# Fitting a nanobody to a bacterial response regulator

How does a binder grip a surface that is charged in one place, hydrophobic in another, and bare backbone in between? This site on a response regulator from Alphaproteobacteria poses that problem. It joins the acidic end of a helix, two proline-containing loops and a largely hydrophobic C-terminus. Water competes for the polar groups, while the nonpolar ones call for a close fit.

Target sequence: MAGQTAPPLRLQNVRVLLVEDESLIGMLLELAFVEAGATVIGPLSQLEDAVLAAQEDSFDVAVLDVDLNGKDAYPAADVLEDRGIPFVFHTGHGTKRELRASYPTAPVIKKPTPPEEIITQLAKLV

Starting nanobody (VHH): QVQLVESGGGLVQPGRSLRLSCAASGYTSDFNIAAWYRQAPGKQRELVASIYRKGYSIYADSVKGRFTISRDNGKNTVYLQMNSLKPEDTAVYYCNVNGRRYWGQGTQVTVSS

This is the structural model for those sequences.
Amino acid sequence: MAGQTAPPLRLQNVRVLLVEDESLIGMLLELAFVEAGATVIGPLSQLEDAVLAAQEDSFDVAVLDVDLNGKDAYPAADVLEDRGIPFVFHTGHGTKRELRASYPTAPVIKKPTPPEEIITQLAKLV
Amino acid sequence: QVQLVESGGGLVQPGRSLRLSCAASGYTSDFNIAAWYRQAPGKQRELVASIYRKGYSIYADSVKGRFTISRDNGKNTVYLQMNSLKPEDTAVYYCNVNGRRYWGQGTQVTVSS
């Protein structure tokens, strides 16, 4: 045997912070990310929890919903920017232009988007 | 303590090329994200290009197809190849790594006939 028989999963050994306030969407994304080989922190639905996790936890990439129960997720995004941690916005809210102006290095993925496309985007960032 | 040093700027004629370099020192790990920004007189600093660890890159619309960002594996160095330069590319170019914390001093690029 040559030692390796299969390539690693697309998010193998990737830790993902998932911030999403809709429980069904959060569950579907969590399941998809785990099937892709990731460890998921979250889904976190409250802004305060997202900010604490962004500040304190060890992870490689984040997925942020912009609207968390009527609050903007920008405080968490600002922490990620300050720490230099890659992230994407996953949102049905706001315009790509406004997010790109404030967070020019963060891709914006509009809802709805199949989890496979989100996984593809995350794999590019890590 | 991270220090960033940009180099490679200068005065060139329209249609010519320049290659900018950004060397980081005092850093203990690979960049997650590196970027080049530019600021023309009287304008706000704007993103020119960014690059992630595996080479995924994002470009401003105004430079797509003309500029290429790259990074050297195993060296903490980021490059910007600027081809087909135009007068509107005239600006101070700044290197940035890992978000908003670490910036270079900037290097002047002037494109004039």
């Amino acid at each position: 045997m040559a030692g390796q028989t299969a390539p690693p999963l697309r998010l193998q050994n990737v830790r993902v912070l998932l911030v999403e306030d809709e429980s069904l969407i959060g569950m579907l994304l969590e399941l998809a990310f785990v099937e892709a080989g990731a460890t998921v922190i979250g889904p976190l639905s409250q802004l305060e929890d997202a900010v604490l996790a962004a500040q304190e936890d060890s992870f490689d990439v984040a997925v942020l919903d912009v609207d968390l129960n009527g609050k903007d997720a920008y405080p968490a995004a600002d922490v990620l920017e300050d720490r230099g941690i890659p992230f994407v916005f996953h949102t049905g809210h706001g315009t790509k232009r406004e997010l790109r102006a404030s967070y020019p290095t963060a891709p914006v993925i509009k809802k709805p988007t199949p989890p496979e496309e989100i996984i593809t985007q995350l794999a590019k960032l890590v | 303590q991270v220090q960033l040093v940009e180099s490679g700027g200068g005065l060139v004629q329209p249609g010519r090329s320049l290659r900018l370099s950004c060397a980081a020192s005092g850093y203990t790990s690979d960049f997650n994200i590196a970027a080049w920004y530019r600021q023309a007189p009287g304008k706000q600093r704007e993103l020119v290009a960014s690059i992630y660890r595996k080479g995924y890159s994002i470009y401003a619309d105004s430079v797509k197809g003309r500029f290429t960002i790259s990074r050297d594996n195993g060296k903490n160095t980021v490059y910007l190849q600027m081809n087909s330069l135009k007068p509107e590319d005239t600006a101070v170019y700044y290197c940035n790594v890992n978000g908003r914390r670490y910036w270079g001093q900037g290097t002047q690029v002037t494109v004039s006939s």

All structures and outcomes here come from computation, and no affinity has been measured. Numbering runs sequentially along each chain, without an antibody numbering scheme.

In the starting model, the nanobody's CDR1 lies against target G84, P86 and T105. CDR2 reaches from those loops to target K124, L125 and V126, and R100 in CDR3 forms salt bridges with target D78 and E81. Each mutant is built on the baseline, the best design so far, and compared with it. Substitutions always refer to the nanobody.

## I33->Y/K54->Y

I33, in CDR1, packs against target P86 and T105, while K54, in CDR2, rests on target V126. Both become tyrosine.

The prediction flags a large affinity loss, and no reliable pose emerges. An aromatic ring may be too bulky where isoleucine meets the target's loops, but either substitution could be responsible. The starting design remains the baseline.

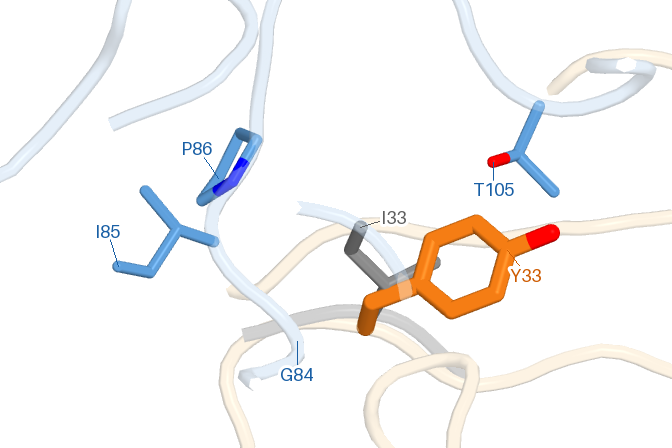
I33->Y laid onto the earlier pose near target G84, I85, P86 and T105, with the old side chain gray, the new one orange and target residues blue. In every panel, a dashed line is a polar contact in that particular model; the text goes by what most predictions agree on, which may be fewer bonds.

## I33->V/K54->N

The same positions take smaller side chains: valine where I33 meets target P86 and T105, and asparagine where K54 meets target V126.

Against the baseline, this mutant is predicted to be far weaker, again without a dependable pose. Valine is only one carbon short of isoleucine, so position 33 may need a precise fit, although asparagine's share of the loss is unknown. Neither substitution is kept.

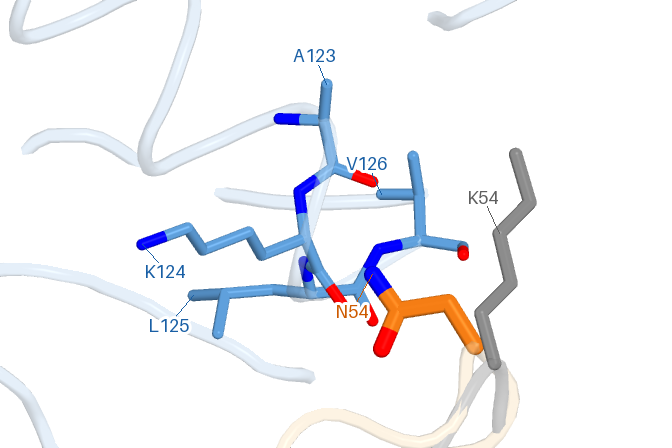
K54->N laid onto the earlier pose near target A123, K124, L125 and V126.

## N32->Y/I33->Y

N32, in CDR1, hydrogen-bonds to the backbone of target G84 and packs on target P86. It becomes tyrosine, as does I33, which touches target P86 and T105.

The mutant is modelled as a severely compromised binder that cannot be placed with confidence. Glycine leaves its backbone accessible to a small amide like asparagine, and adjacent rings probably cannot reproduce that close approach. The pair is dropped.

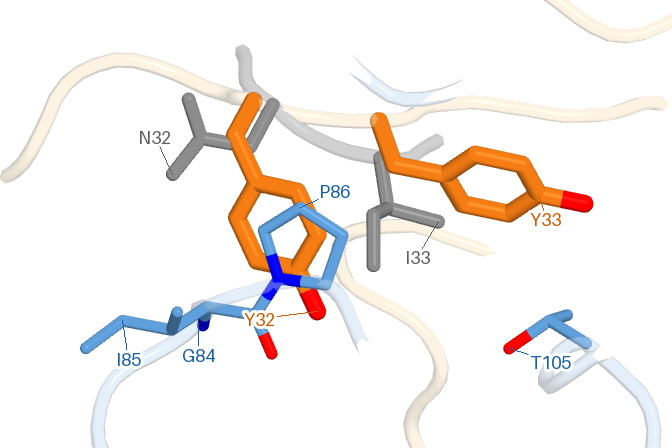
N32->Y/I33->Y with target G84, I85, P86 and T105.

## G99->L

G99, in CDR3, has no side chain and only grazes target E81 and G84.

The prediction flags an affinity gain. L99 packs against both residues, and the nanobody's R101 now lies on target D82, R83 and G84, though I33 loses touch with target P86. Leucine plausibly fills empty space where the target's helix turns into a loop, and may also steady CDR3, since glycine is so flexible. This mutant becomes the baseline.

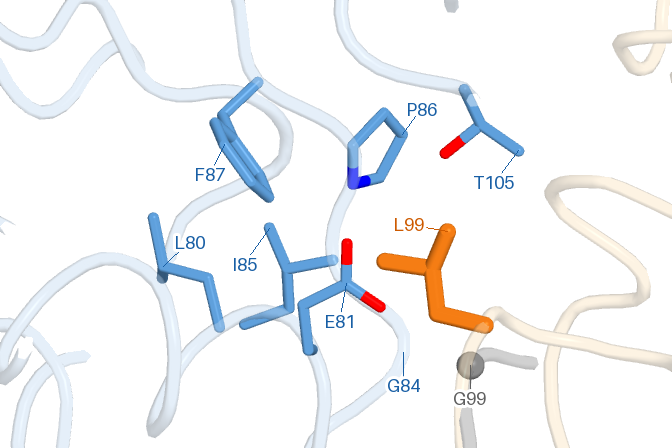
G99->L with target L80, E81, G84, I85, P86, F87 and T105.

## Y56->H

In the new baseline, Y56 of CDR2 hydrogen-bonds to target Q121 and packs on target K124 and L125.

Histidine is predicted to bind more weakly than the baseline. It retains the contact with target K124 but loses the others. Its smaller, more polar ring probably cannot cover the surface that tyrosine does, so Y56 stays.

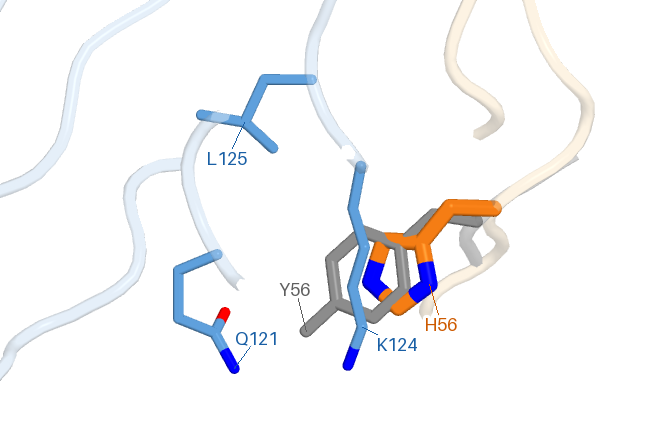
Y56->H with target Q121, K124 and L125.

## K54->S

K54, which leans on target V126, is now replaced on its own with serine.

The mutant behaves in the model as roughly equivalent to the baseline. S54 hydrogen-bonds to the backbone of target K124, but the contact with target V126 goes, and Y56 slips off target L125. The new bond and the lost packing may cancel out. The baseline keeps K54.

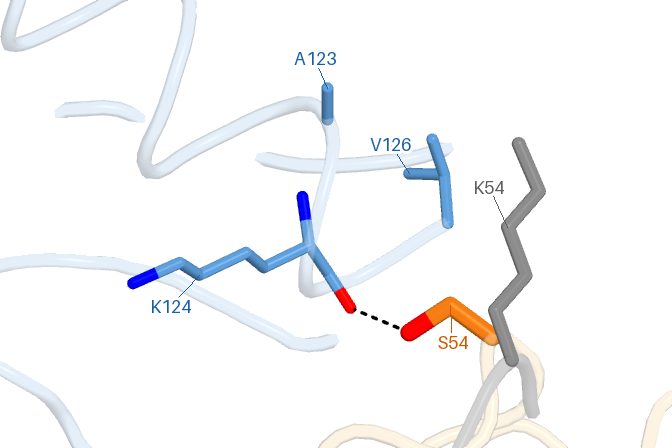
K54->S with target A123, K124 and V126.

## Y56->G/L99->W

Y56 loses the side chain that touches target Q121, K124 and L125. L99, seated on target E81 and G84, grows into tryptophan.

A large predicted affinity loss is flagged, with no trustworthy pose. Even histidine is unfavorable at position 56, so removing the ring could be explanation enough. Tryptophan may also crowd the space that leucine fills. Both are discarded.

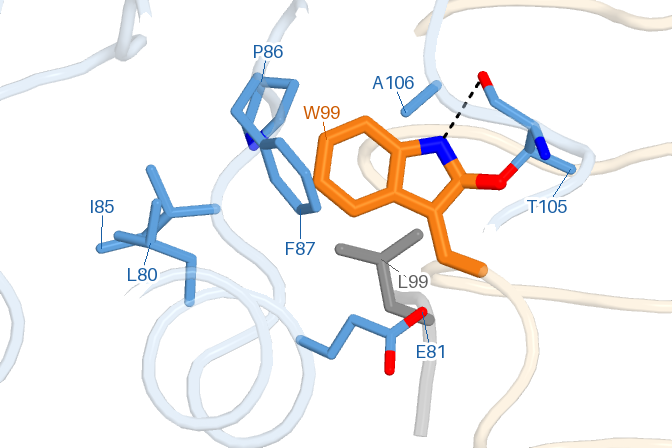
L99->W with target L80, E81, I85, P86, F87, T105 and A106.

## N32->D/S50->T

N32, bonded to the backbone of target G84 and packed on P86, becomes an acid. S50, a CDR2 residue that just brushes target T105, gains a methyl group.

Predicted binding is far weaker than the baseline's. D32 makes no lasting contact, and T50 still only brushes the target. Y52 also loses target P86, and Y56 loses target L125. Aspartate has asparagine's shape but cannot donate a side-chain hydrogen bond to a backbone carbonyl, a likely cause, though T50 may contribute. The baseline is unchanged.

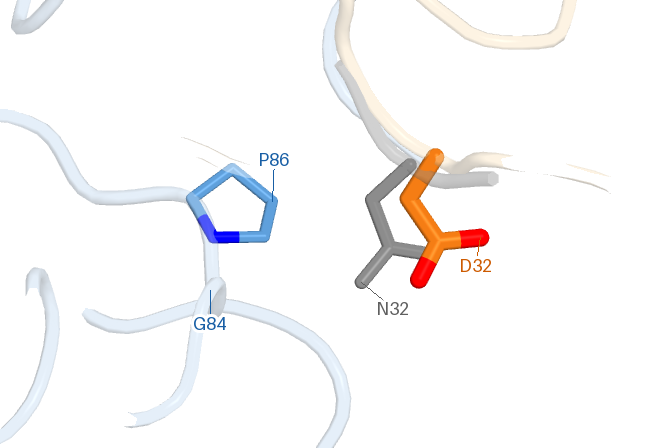
N32->D with target G84 and P86.

## K54->S/N98->D

Serine again replaces K54 beside target V126. This time N98, in CDR3 and barely reaching target E81 and G84, also becomes aspartate.

The mutant is modelled as an improved binder, and both substitutions enter the baseline. S54 again bonds to the backbone of target K124, and Y56 again loses target L125, while R53 now packs on target V126. Serine alone makes little difference, which points to D98 or the combination. D98 scarcely touches the target, so its contacts do not explain the gain.

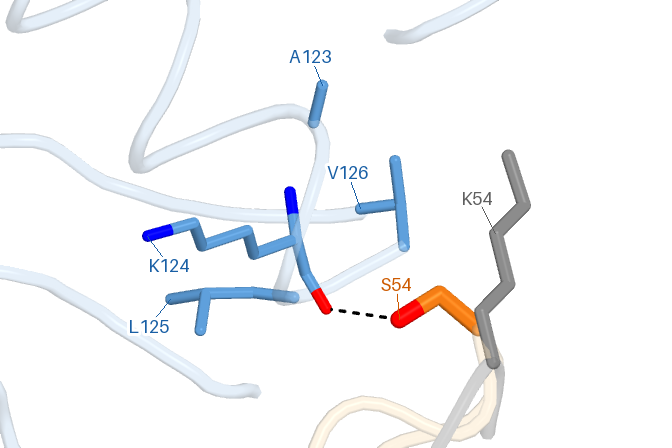
K54->S with target A123, K124, L125 and V126.

## R53->K/Y56->R

In CDR2, R53 now packs on target V126 and Y56 on target K124. They become lysine and arginine, respectively.

The prediction flags a large loss of affinity. The nanobody shifts position, and neither new residue holds a steady contact. Arginine at 56 would bring a positive charge near target K124 while removing the ring, which may unseat CDR2, although K53 could share the blame. Neither is carried forward.

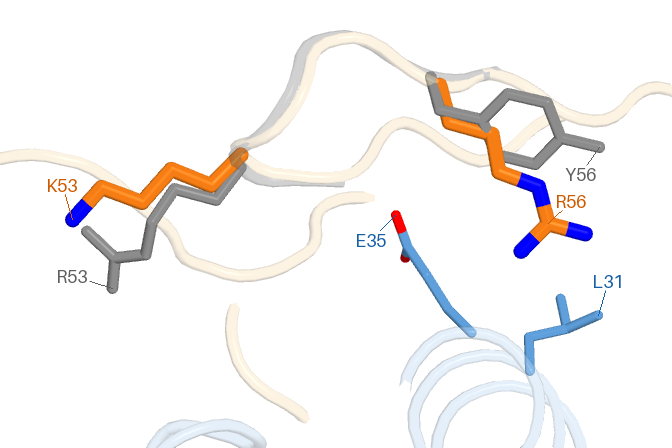
Y56->R/R53->K with the old binder laid onto the new pose, showing target L31 and E35.

## Y56->I

Y56, resting on target K124, is exchanged for a branched aliphatic residue.

Relative to the baseline, the mutant is predicted to be much weaker, and its pose is unresolved. Hydrophobicity alone appears insufficient here. Tyrosine's long, flat side chain can lie along the carbon chain of a lysine in a way that isoleucine probably cannot. Y56 is retained.

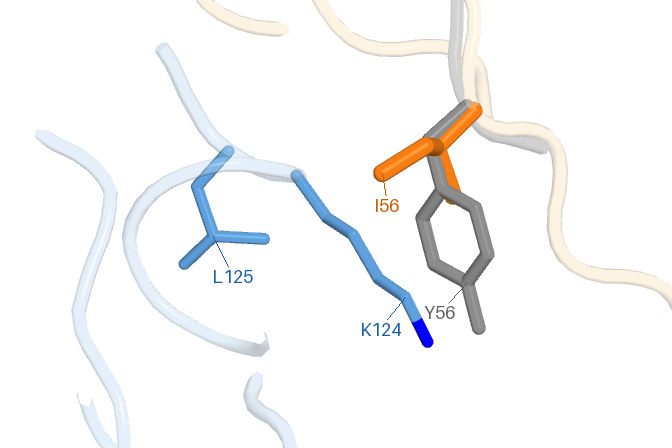
Y56->I laid onto the earlier pose near target K124 and L125.

## Y52->W/L99->F

Y52, in CDR2, packs on target P86 and L125 and hydrogen-bonds to the backbone of target T105. L99 now touches target E81, G84 and I85. Both are enlarged.

The model treats this mutant as a heavily compromised binder. W52 keeps the packing but loses the hydrogen bond. F99 extends to target P86, and D98 settles against target G84. The added contact evidently does not compensate for the missing bond, or the larger rings fit with strain. The baseline stands.

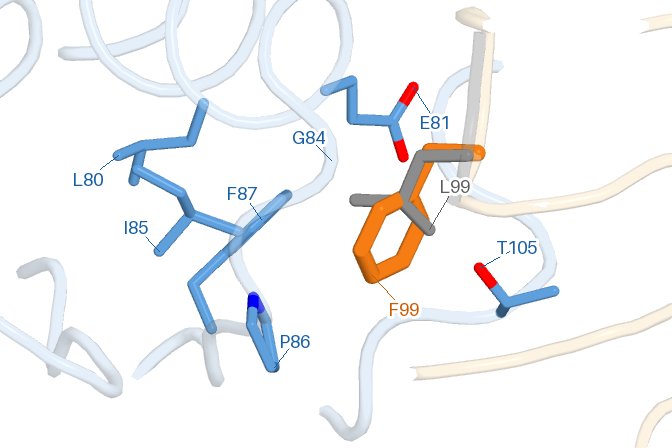
L99->F with target L80, E81, G84, I85, P86, F87 and T105.

## N32->T/R101->S

Threonine replaces N32, which bonds to target G84 and packs on P86. Serine replaces R101, which stretches from CDR3 across target D82, R83 and G84.

The flag is a steep drop in predicted affinity, and the complex has no convincing arrangement. Both new side chains can form hydrogen bonds, but they may be too short to reach the old partners around the helix end. The pair is set aside.

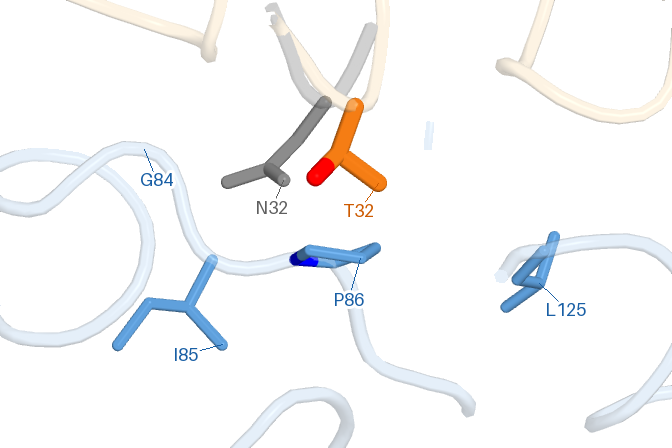
N32->T with target G84, I85, P86 and L125.

## I58->L

I58, in CDR2, makes only glancing contact with target T105 and is replaced by its isomer.

Predicted binding is about equal to the baseline's. L58 has no steady contact with the target, suggesting that this peripheral position contributes little with either side chain. The baseline keeps I58.

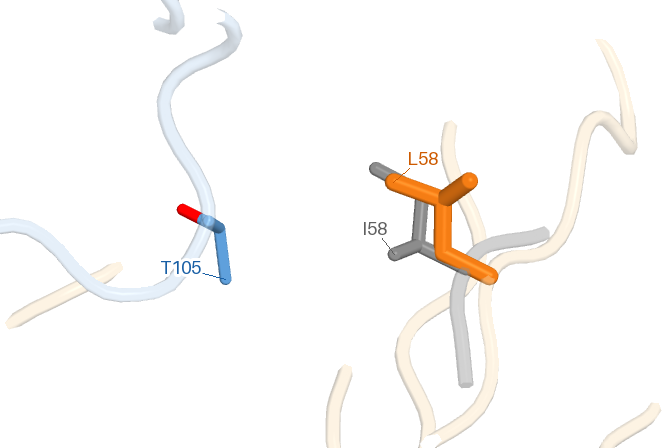
I58->L with target T105.

## S50->D/L99->P

S50, just within reach of target T105, becomes aspartate. L99, packed on target E81, G84 and I85, becomes proline.

The mutant is computed to be a much poorer binder, with no credible pose. Proline lacks leucine's reach and constrains the CDR3 backbone, while aspartate may put an unpaired charge near the interface. Either could account for the result, and neither is kept.

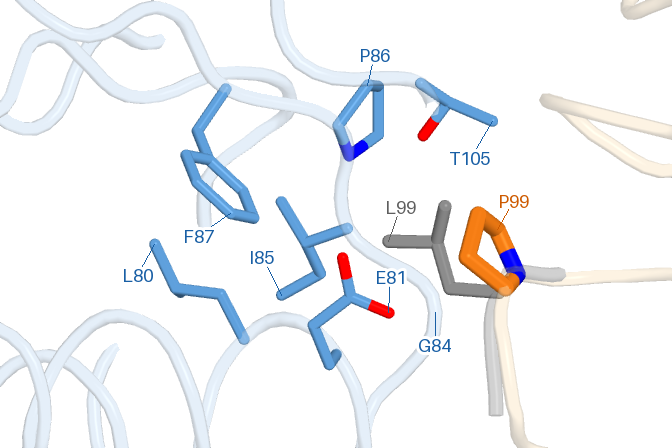
L99->P laid onto the earlier pose near target L80, E81, G84, I85, P86, F87 and T105.

## S29->G/S54->T

S29, in CDR1, has no steady target contact and becomes glycine. S54, bonded to the backbone of target K124, becomes threonine.

The prediction flags a gain in affinity, and this mutant becomes the baseline. T54 keeps the hydrogen bond and also packs on target K124 and V126. Y56 regains target L125, while R53 releases target V126. Threonine plausibly combines serine's hydroxyl with some of the packing that lysine offered. G29 makes no steady contact, but an effect on loop shape cannot be excluded.

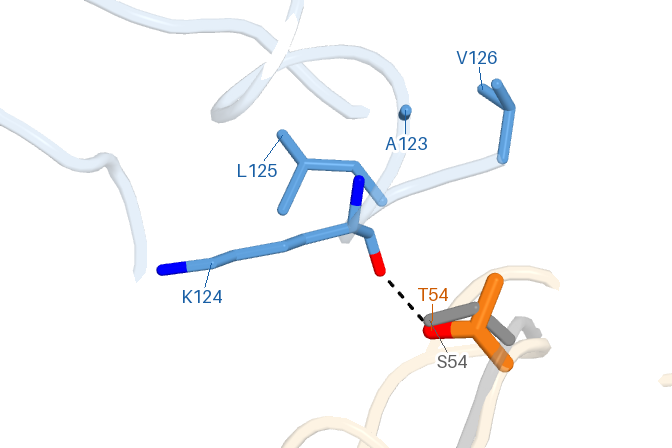
S54->T with target A123, K124, L125 and V126.

## N32->V/I33->T

N32 still bonds to target G84 and packs on P86, and I33 rests on target T105. The first turns nonpolar and the second polar.

Compared with the baseline, the mutant is predicted to be weaker. V32 keeps target P86 but cannot make the side-chain hydrogen bond, and T33 loses steady contact. I58 moves onto target T105, apparently too little to offset the loosened CDR1. The baseline keeps N32 and I33.

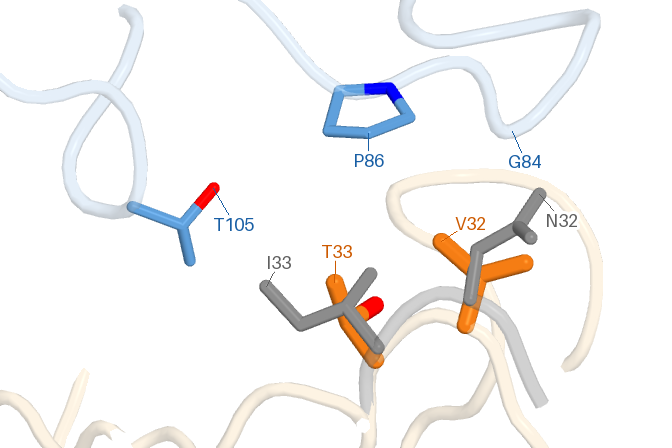
N32->V/I33->T with target G84, P86 and T105.

## D98->W/R100->S

D98 barely reaches target E81 and G84. R100 forms salt bridges with target D78 and E81, packs on E81 and shares a backbone-to-backbone hydrogen bond with it.

The mutant is modelled as a greatly weakened binder. W98 packs on target G84 and I33 regains target P86, but S100 only skims target E81 and D82. L99 loses target G84, and R101 loses target R83 and G84. Removing the salt bridges probably loosens CDR3, and tryptophan may displace its neighbors too. Both are dropped.

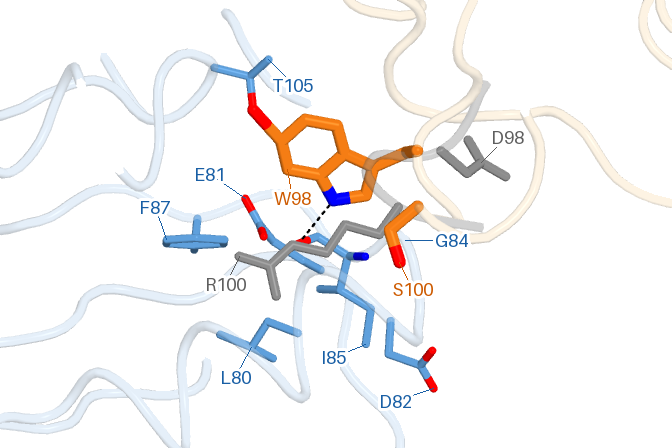
R100->S/D98->W with target L80, E81, D82, G84, I85, F87 and T105.

## L99->F/R100->L

Phenylalanine replaces L99 against target E81, G84 and I85. Leucine replaces R100, the partner of target D78 and E81.

A large loss of affinity is predicted. L100 preserves the backbone hydrogen bond and packing at target E81, but not the salt bridges. F99 again reaches target P86, and I58 gains target T105, while framework Y37 loses target P104. The missing charge is a likely cause, but F99 appears only in unfavorable mutants and may contribute as well. The baseline is unchanged.

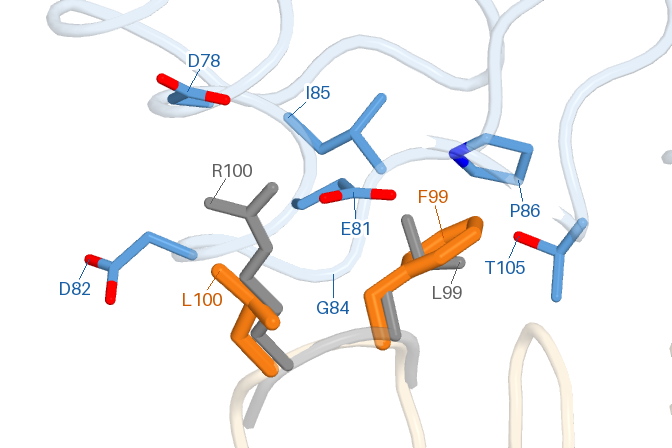
L99->F/R100->L with target D78, E81, D82, G84, I85, P86 and T105.

## The resulting design

The best design overall carries S29->G/K54->T/N98->D/G99->L. It is predicted to bind far more strongly than the starting nanobody, and its interface is modelled with confidence.

Final sequence: QVQLVESGGGLVQPGRSLRLSCAASGYTGDFNIAAWYRQAPGKQRELVASIYRTGYSIYADSVKGRFTISRDNGKNTVYLQMNSLKPEDTAVYYCNVDLRRYWGQGTQVTVSS

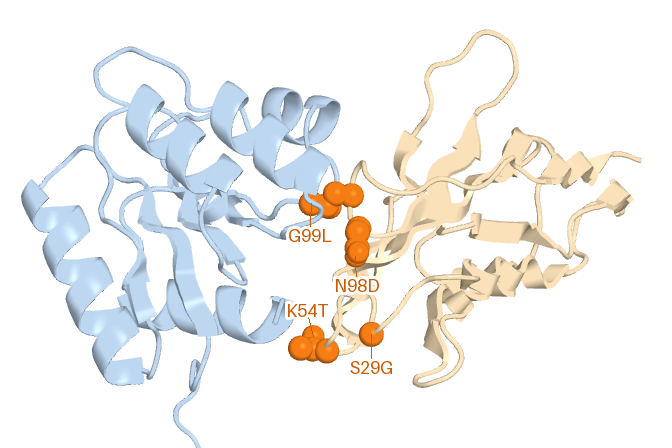
The whole final complex, with the target pale blue, the nanobody pale orange and side chains that differ from the start as orange spheres.

## What this target wants from a binder

At the target's acidic helix end, the predictions favor a CDR3 that supplies both charge and packing. R100 pairs with target D78 and E81, R101 lies across target D82 through G84, and a medium-sized aliphatic residue, L99, covers target E81, G84 and I85. Of the retained substitutions, only that leucine shows a predicted gain on its own. D98 and G29 accompany gains for reasons the contacts leave open.

Across the target's loops, the predictions favor the original residues. N32 offers a small hydrogen-bond donor to target G84, I33 packs on target T105, and Y52 bridges target P86 and L125 while bonding to the backbone of T105. Framework Y37 and L47 cover target P104.

At the target's C-terminus, they favor tyrosine at nanobody position 56, against target K124 and L125, and a small hydroxyl-bearing residue at 54. Threonine there both bonds to the backbone of K124 and packs on V126.

The predictions argue against replacing Y56, giving up the hydrogen bonds of N32 or Y52, altering I33, removing the charge at 100, or putting an aromatic residue or proline at 99. Apart from Y56, these warnings rest on paired substitutions and are less certain individually. Several mutants add contacts and still lose predicted affinity, so extra bulk looks useful only when it fills available space and leaves the polar anchors intact.